Researcher: How does the starting nanobody sit on its target, a thioredoxin family protein from Gudongella?

Target sequence: MEESRIFWIKDQTELDEFSARGRFILYFSSKGCNVCHSVFPKLIQLLKDHPIDIGRIDVDDSKKLAGQSLIFSIPTIIIFDEGREIHRESRFIDFLGLERLFSIMFQ

Starting nanobody: QVQLQESGGGLVQTGGSLRLSCKASGRTSSILLMAWSRQAPGKQREFVASIIWSSGSTYYSGSVKGRFTVSRDNAKETVYLQMNDLKPEDSAVYYCAAGATKSPDRPNEEEVYWGRGTQVTVSS

Modeller: Numbering each chain sequentially, the binder's L32, L33 and I52 gather around the target's F72, while L33, A97 and V112 cover the neighbouring target L70. In CDR3, the binder's N108 and E110 pair backbone to backbone with the target strand at S90 and R88. The framework's Q44, R45 and F47 meet the target helices at D16, G67 and Q68. All structures and binding effects here come from computation rather than measurement.

Researcher: Taking that as the template, what does L32F in CDR1 do?

Modeller: Predicted affinity falls sharply. The leucine rests against the target's F72, but the mutant has no reliable placement. An aromatic ring may be too bulky here.

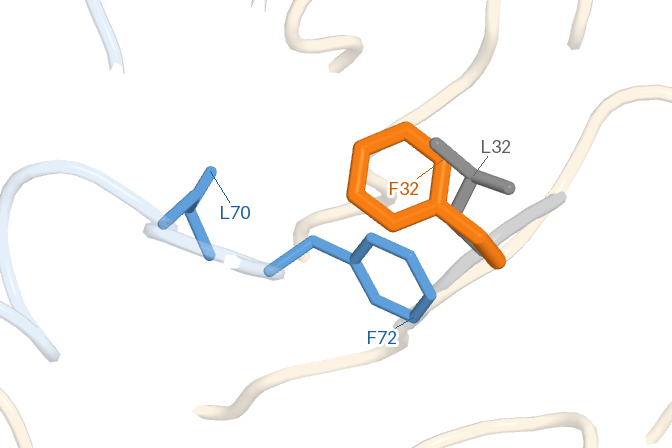
L32F laid onto the earlier pose near L70 and F72, with the old side chain gray, the new one orange and target residues blue. Dashes in these pictures mark polar contacts in a single prediction; only those that persist from model to model count as bonds in the text.

Researcher: And the smaller L32V?

Modeller: The predicted effect is strongly negative, again without a dependable pose. Valine may not reach the target's F72, so both results suggest that leucine's size and shape matter.

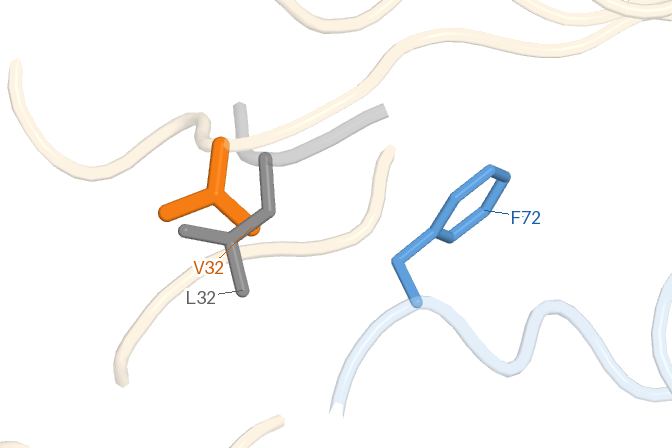
L32V beside the target's F72.

Researcher: What about N108V in CDR3?

Modeller: It brings a large fall in predicted affinity. The asparagine pairs with the backbone of the target's S90 and touches its F92, whereas the valine mutant finds no settled position. A small polar side chain may suit this strand edge better.

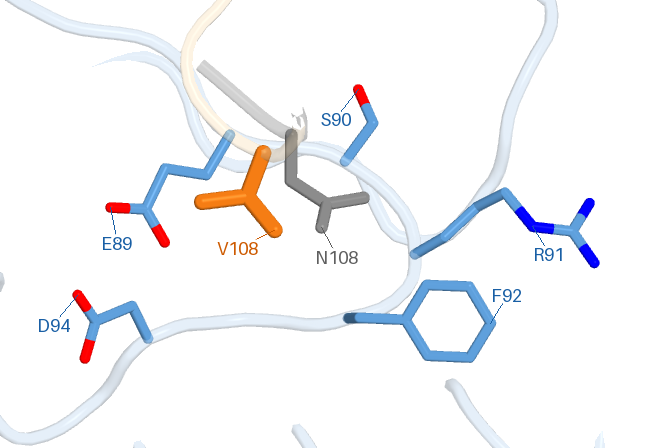
N108V with the target's S90, R91 and F92.

Researcher: How does L33F fare in CDR1?

Modeller: Predicted affinity falls steeply. Leucine spans the target's L70 and F72, and with phenylalanine the placement becomes uncertain. The rigid ring may crowd that space.

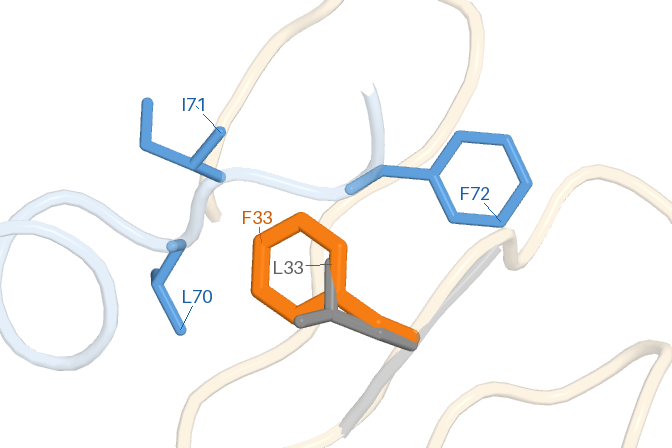
L33F laid onto the earlier pose by the target's L70, I71 and F72.

Researcher: What happens with Y59L in CDR2?

Modeller: Predicted affinity rises sharply, and this mutant becomes the template. Tyrosine has no lasting target contact, while leucine lies against the target's K63, probably along the hydrocarbon part of the lysine. Elsewhere, the binder's A35 meets target L70, its E46 forms a salt bridge with target K64, and its N108 hydrogen-bonds to target R91. The whole binder seems to seat more closely.

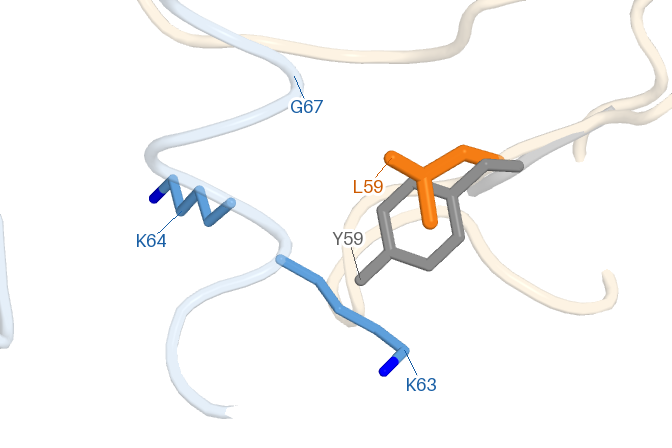
Y59L with the target's K63, K64 and G67.

Researcher: What does S54E in the same loop do?

Modeller: Its predicted effect is negative. Neither side chain holds a steady contact with the target. The binder's R106 gains a salt bridge to target D94, but its A35 and N108 lose touch with target L70 and F92 respectively. Any influence appears indirect.

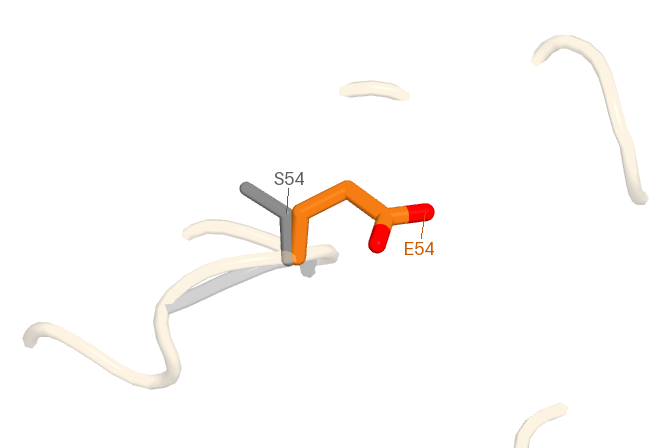
S54E, with no target residue close enough to draw.

Researcher: And E109T in CDR3?

Modeller: Predicted affinity falls a long way. Threonine touches the target's H87 as glutamate does, and the binder's E110 gains target F72. However, the E46 salt bridge to target K64 goes, as do the binder's A35 and V112 contacts with target L70 and R88. Branching near the backbone may shift the loop.

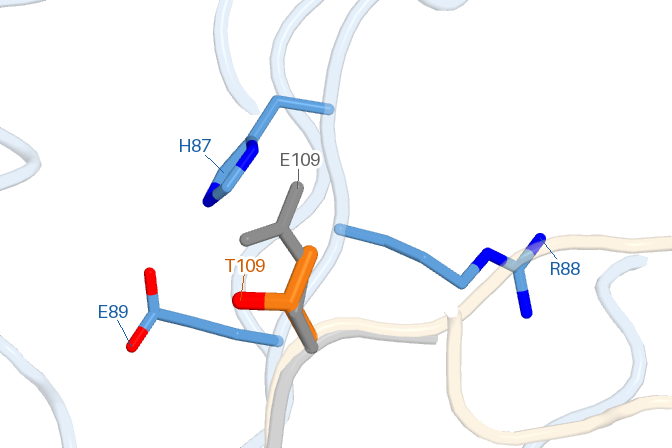
E109T with the target's H87, R88 and E89.

Researcher: What follows from I52A in CDR2?

Modeller: A fall in predicted affinity. Isoleucine presses against the target's F72, which alanine only grazes, probably leaving the ring less buried. The binder's A35 and V112 also lose target L70 and R88, although its R106 gains a salt bridge to target D94.

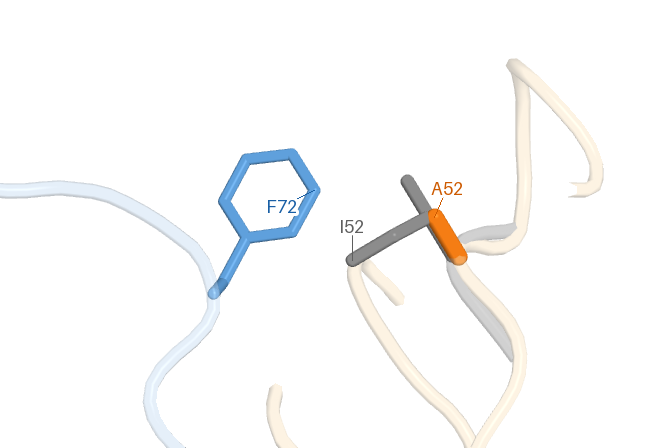
I52A beside the target's F72.

Researcher: How about A35N in CDR1?

Modeller: The predicted effect is heavily negative. Alanine's methyl group meets the target's L70, and the mutant cannot be placed with confidence. A larger, polar amide probably fits poorly against that leucine.

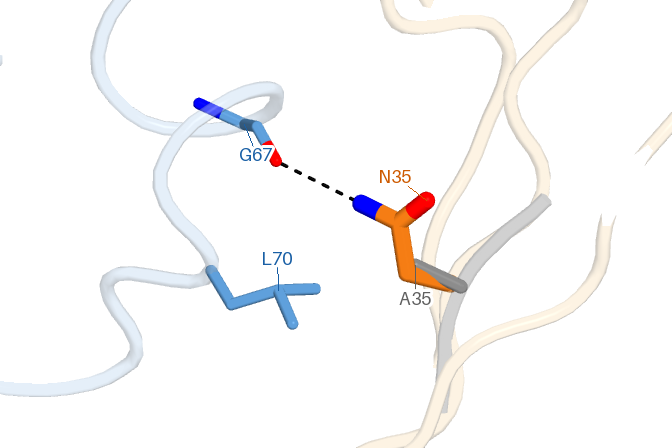
A35N with the target's G67 and L70.

Researcher: What does L33F do on the Y59L template?

Modeller: Predicted affinity again falls sharply. Leucine's contacts with the target's L70 and F72 give way to an uncertain pose, so Y59L does not appear to make room for the ring.

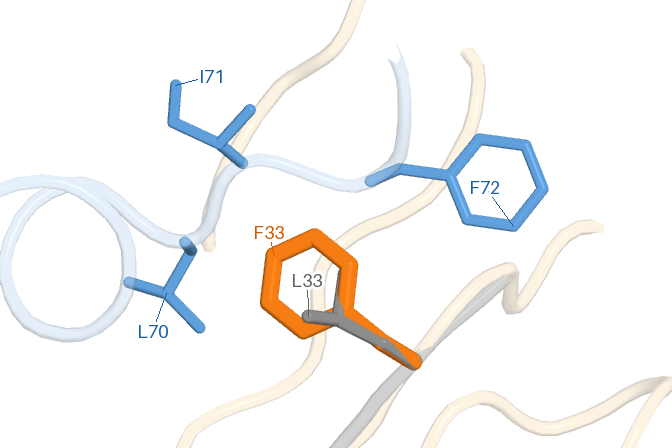
L33F laid onto the Y59L template's pose near the target's L70, I71 and F72.

Researcher: And E110D, which keeps the charge in CDR3?

Modeller: Its predicted effect is strongly negative. Aspartate retains glutamate's contacts with the target's R88 and S90, even adding a touch on F72 and a salt bridge to R91. Yet the binder's A35 and A97 both leave target L70, and E46 loses target K64. The shorter side chain may satisfy its neighbours by pulling the binder out of position.

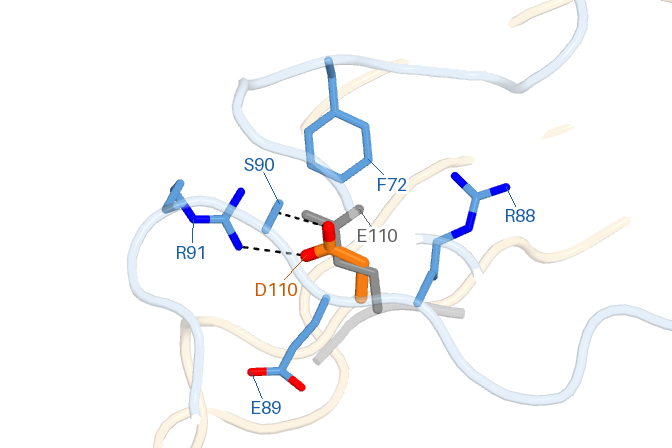
E110D with the target's F72, R88, S90 and R91.

Researcher: What about L33Y?

Modeller: Predicted affinity falls markedly, and no trustworthy pose emerges. As with phenylalanine, a ring seems unable to replace leucine between the target's L70 and F72.

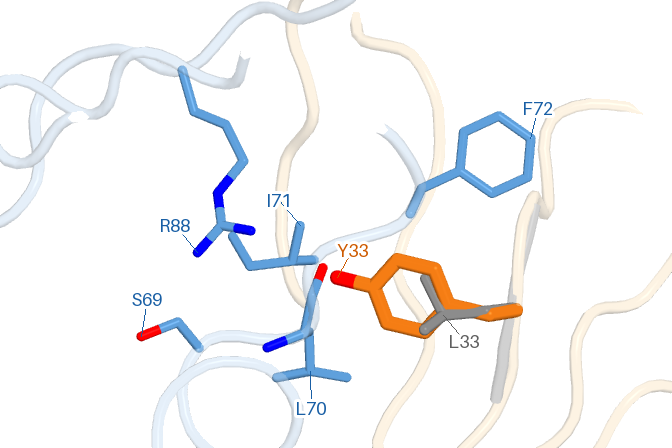
L33Y laid onto the earlier pose around the target's L70, F72 and R88.

Researcher: And L32V on the current template?

Modeller: The fall in predicted affinity is large here too. The placement is again unresolved, consistent with the target's F72 needing leucine's reach.

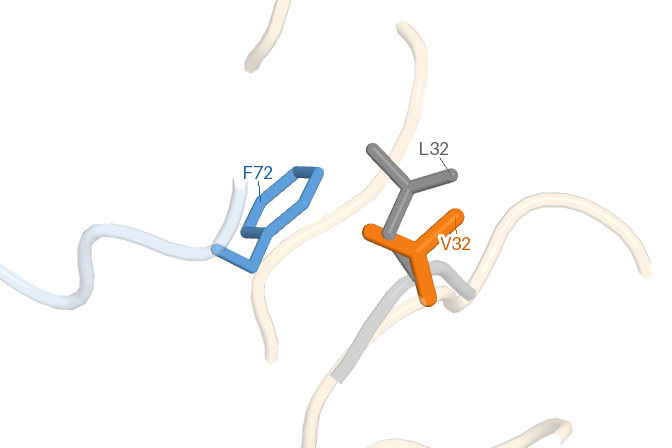
L32V in the Y59L background, next to the target's F72.

Researcher: What does N108K do?

Modeller: The predicted effect is very negative. In this template, asparagine hydrogen-bonds to the target's R91 and the backbones of S90 and F92, while the lysine mutant has no credible pose. Lysine cannot mimic the amide, and its charge may be unwelcome beside arginine.

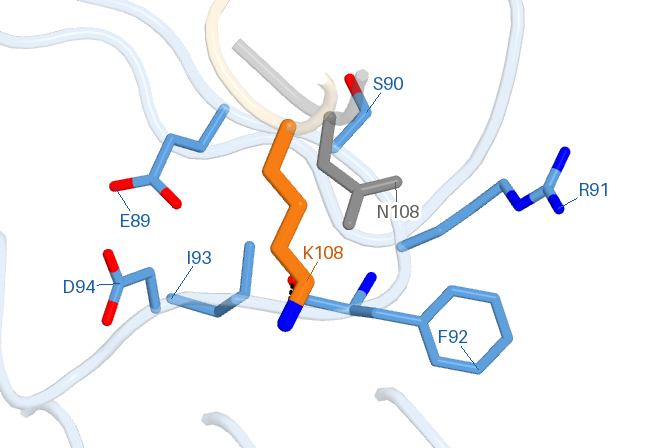
N108K among the target's S90, R91, F92 and D94.

Researcher: How does I52D fare?

Modeller: Predicted affinity falls steeply. The isoleucine contact with the target's F72 gives way to an unreliable placement. Burying a charge against that ring is probably costlier than merely trimming the side chain to alanine.

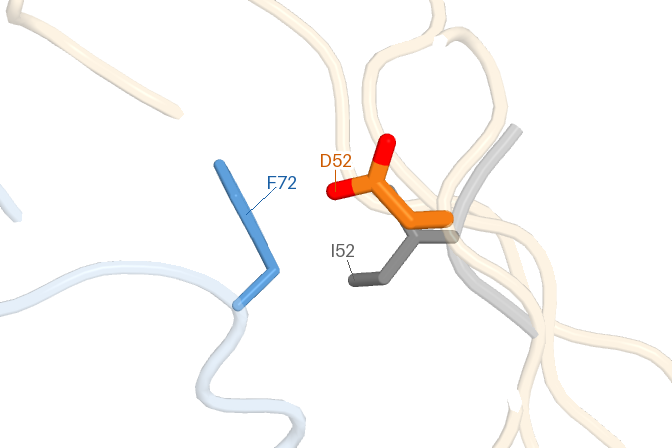
I52D next to the target's F72.

Researcher: And N108L?

Modeller: It has a large negative predicted effect, with no settled pose. Leucine is close to asparagine in size but has no side-chain hydrogen bonds to offer near the target's S90, R91 and F92. Together with valine and lysine, this suggests that the compact amide itself matters.

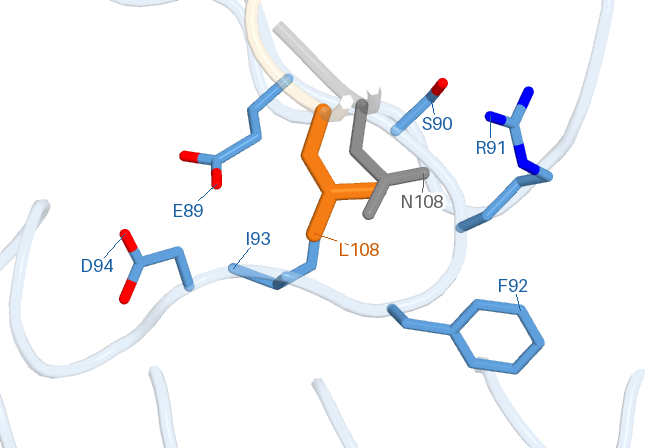
N108L with the target's S90, R91 and F92.

Researcher: What happens with A98M in CDR3?

Modeller: Predicted affinity rises, making Y59L/A98M the template. Alanine only brushes the target's L70, and methionine makes no persistent target contact. The binder's A35 contact with target L70 and its N108 bond to target R91 both disappear, so the contacts do not explain the gain.

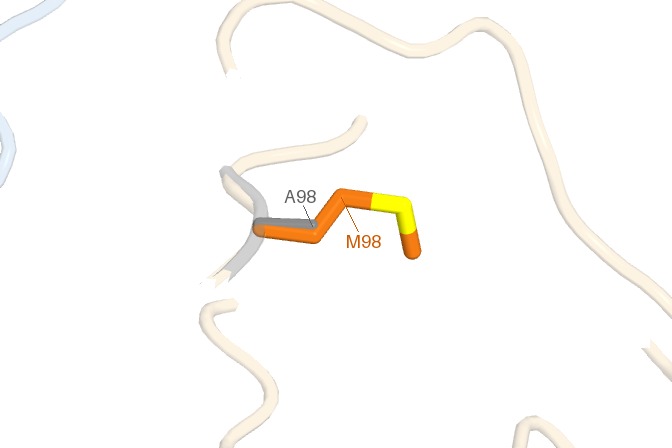
A98M, with no target residue near enough to show.

Researcher: And G99V next door?

Modeller: The predicted effect is positive, and the substitution joins the template. Glycine has no steady contact, whereas valine settles against the target's L70 as the binder's L33 gives up that residue. Valine may cover the leucine better and also stiffen the loop.

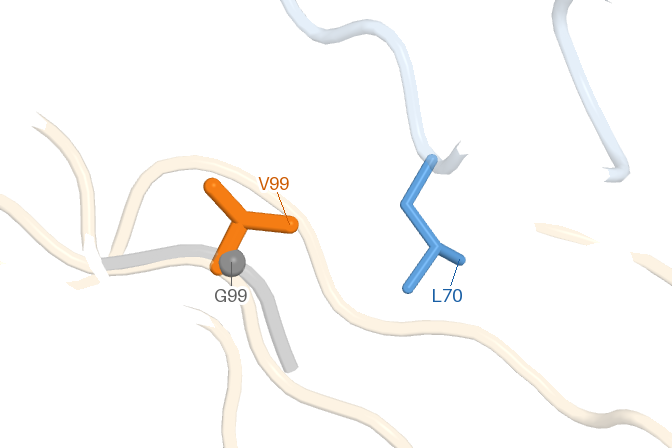
G99V beside the target's L70.

Researcher: What does L59F do?

Modeller: Predicted affinity falls sharply. Leucine lies along the target's K63, but phenylalanine meets its H37 and S38 in a different binding pose. Since tyrosine also does worse here, the site near K63 seems to prefer an aliphatic side chain to a ring.

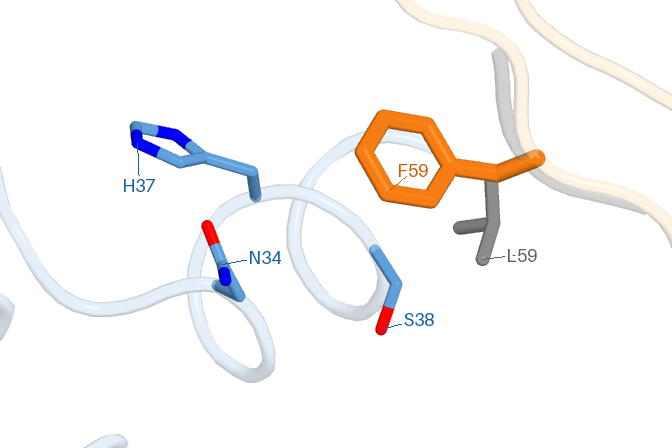
L59F with the old binder laid onto the new pose, near the target's N34, H37 and S38.

Researcher: Which design comes out best overall?

Modeller: Y59L/A98M/G99V, with predicted affinity far above the start and a confidently modelled interface.

Its sequence: QVQLQESGGGLVQTGGSLRLSCKASGRTSSILLMAWSRQAPGKQREFVASIIWSSGSTLYSGSVKGRFTVSRDNAKETVYLQMNDLKPEDSAVYYCAMVATKSPDRPNEEEVYWGRGTQVTVSS

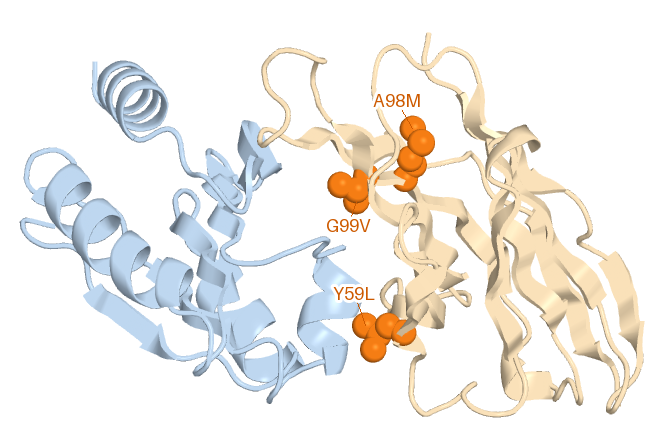
The final complex, with the target pale blue, the binder pale orange and side chains that differ from the start as orange spheres.

Researcher: So what does this target want from a binder?

Modeller: The predictions favor well-fitted aliphatic cover for its L70 and F72. The binder's L32 and I52 serve F72, while A97, V99, V112 and W114 surround L70. They also favor leucine at binder position 59 against target K63, and keeping L33, a small A35 and M98, though the methionine's benefit is unexplained.

Along the target's H87 to F92, they favor backbone pairing by CDR3, with asparagine at 108 and glutamate at 109 and 110. The framework contacts with target D16, G67 and Q68 persist, but no substitution probes them.

They disfavor aromatic rings at binder positions 32, 33 and 59, shorter side chains at 32, 52 and 110, and polar or acidic replacements at 35, 52 and 54. An extra salt bridge is not enough for a predicted gain in the mutants that also lose hydrophobic contact with the target's L70.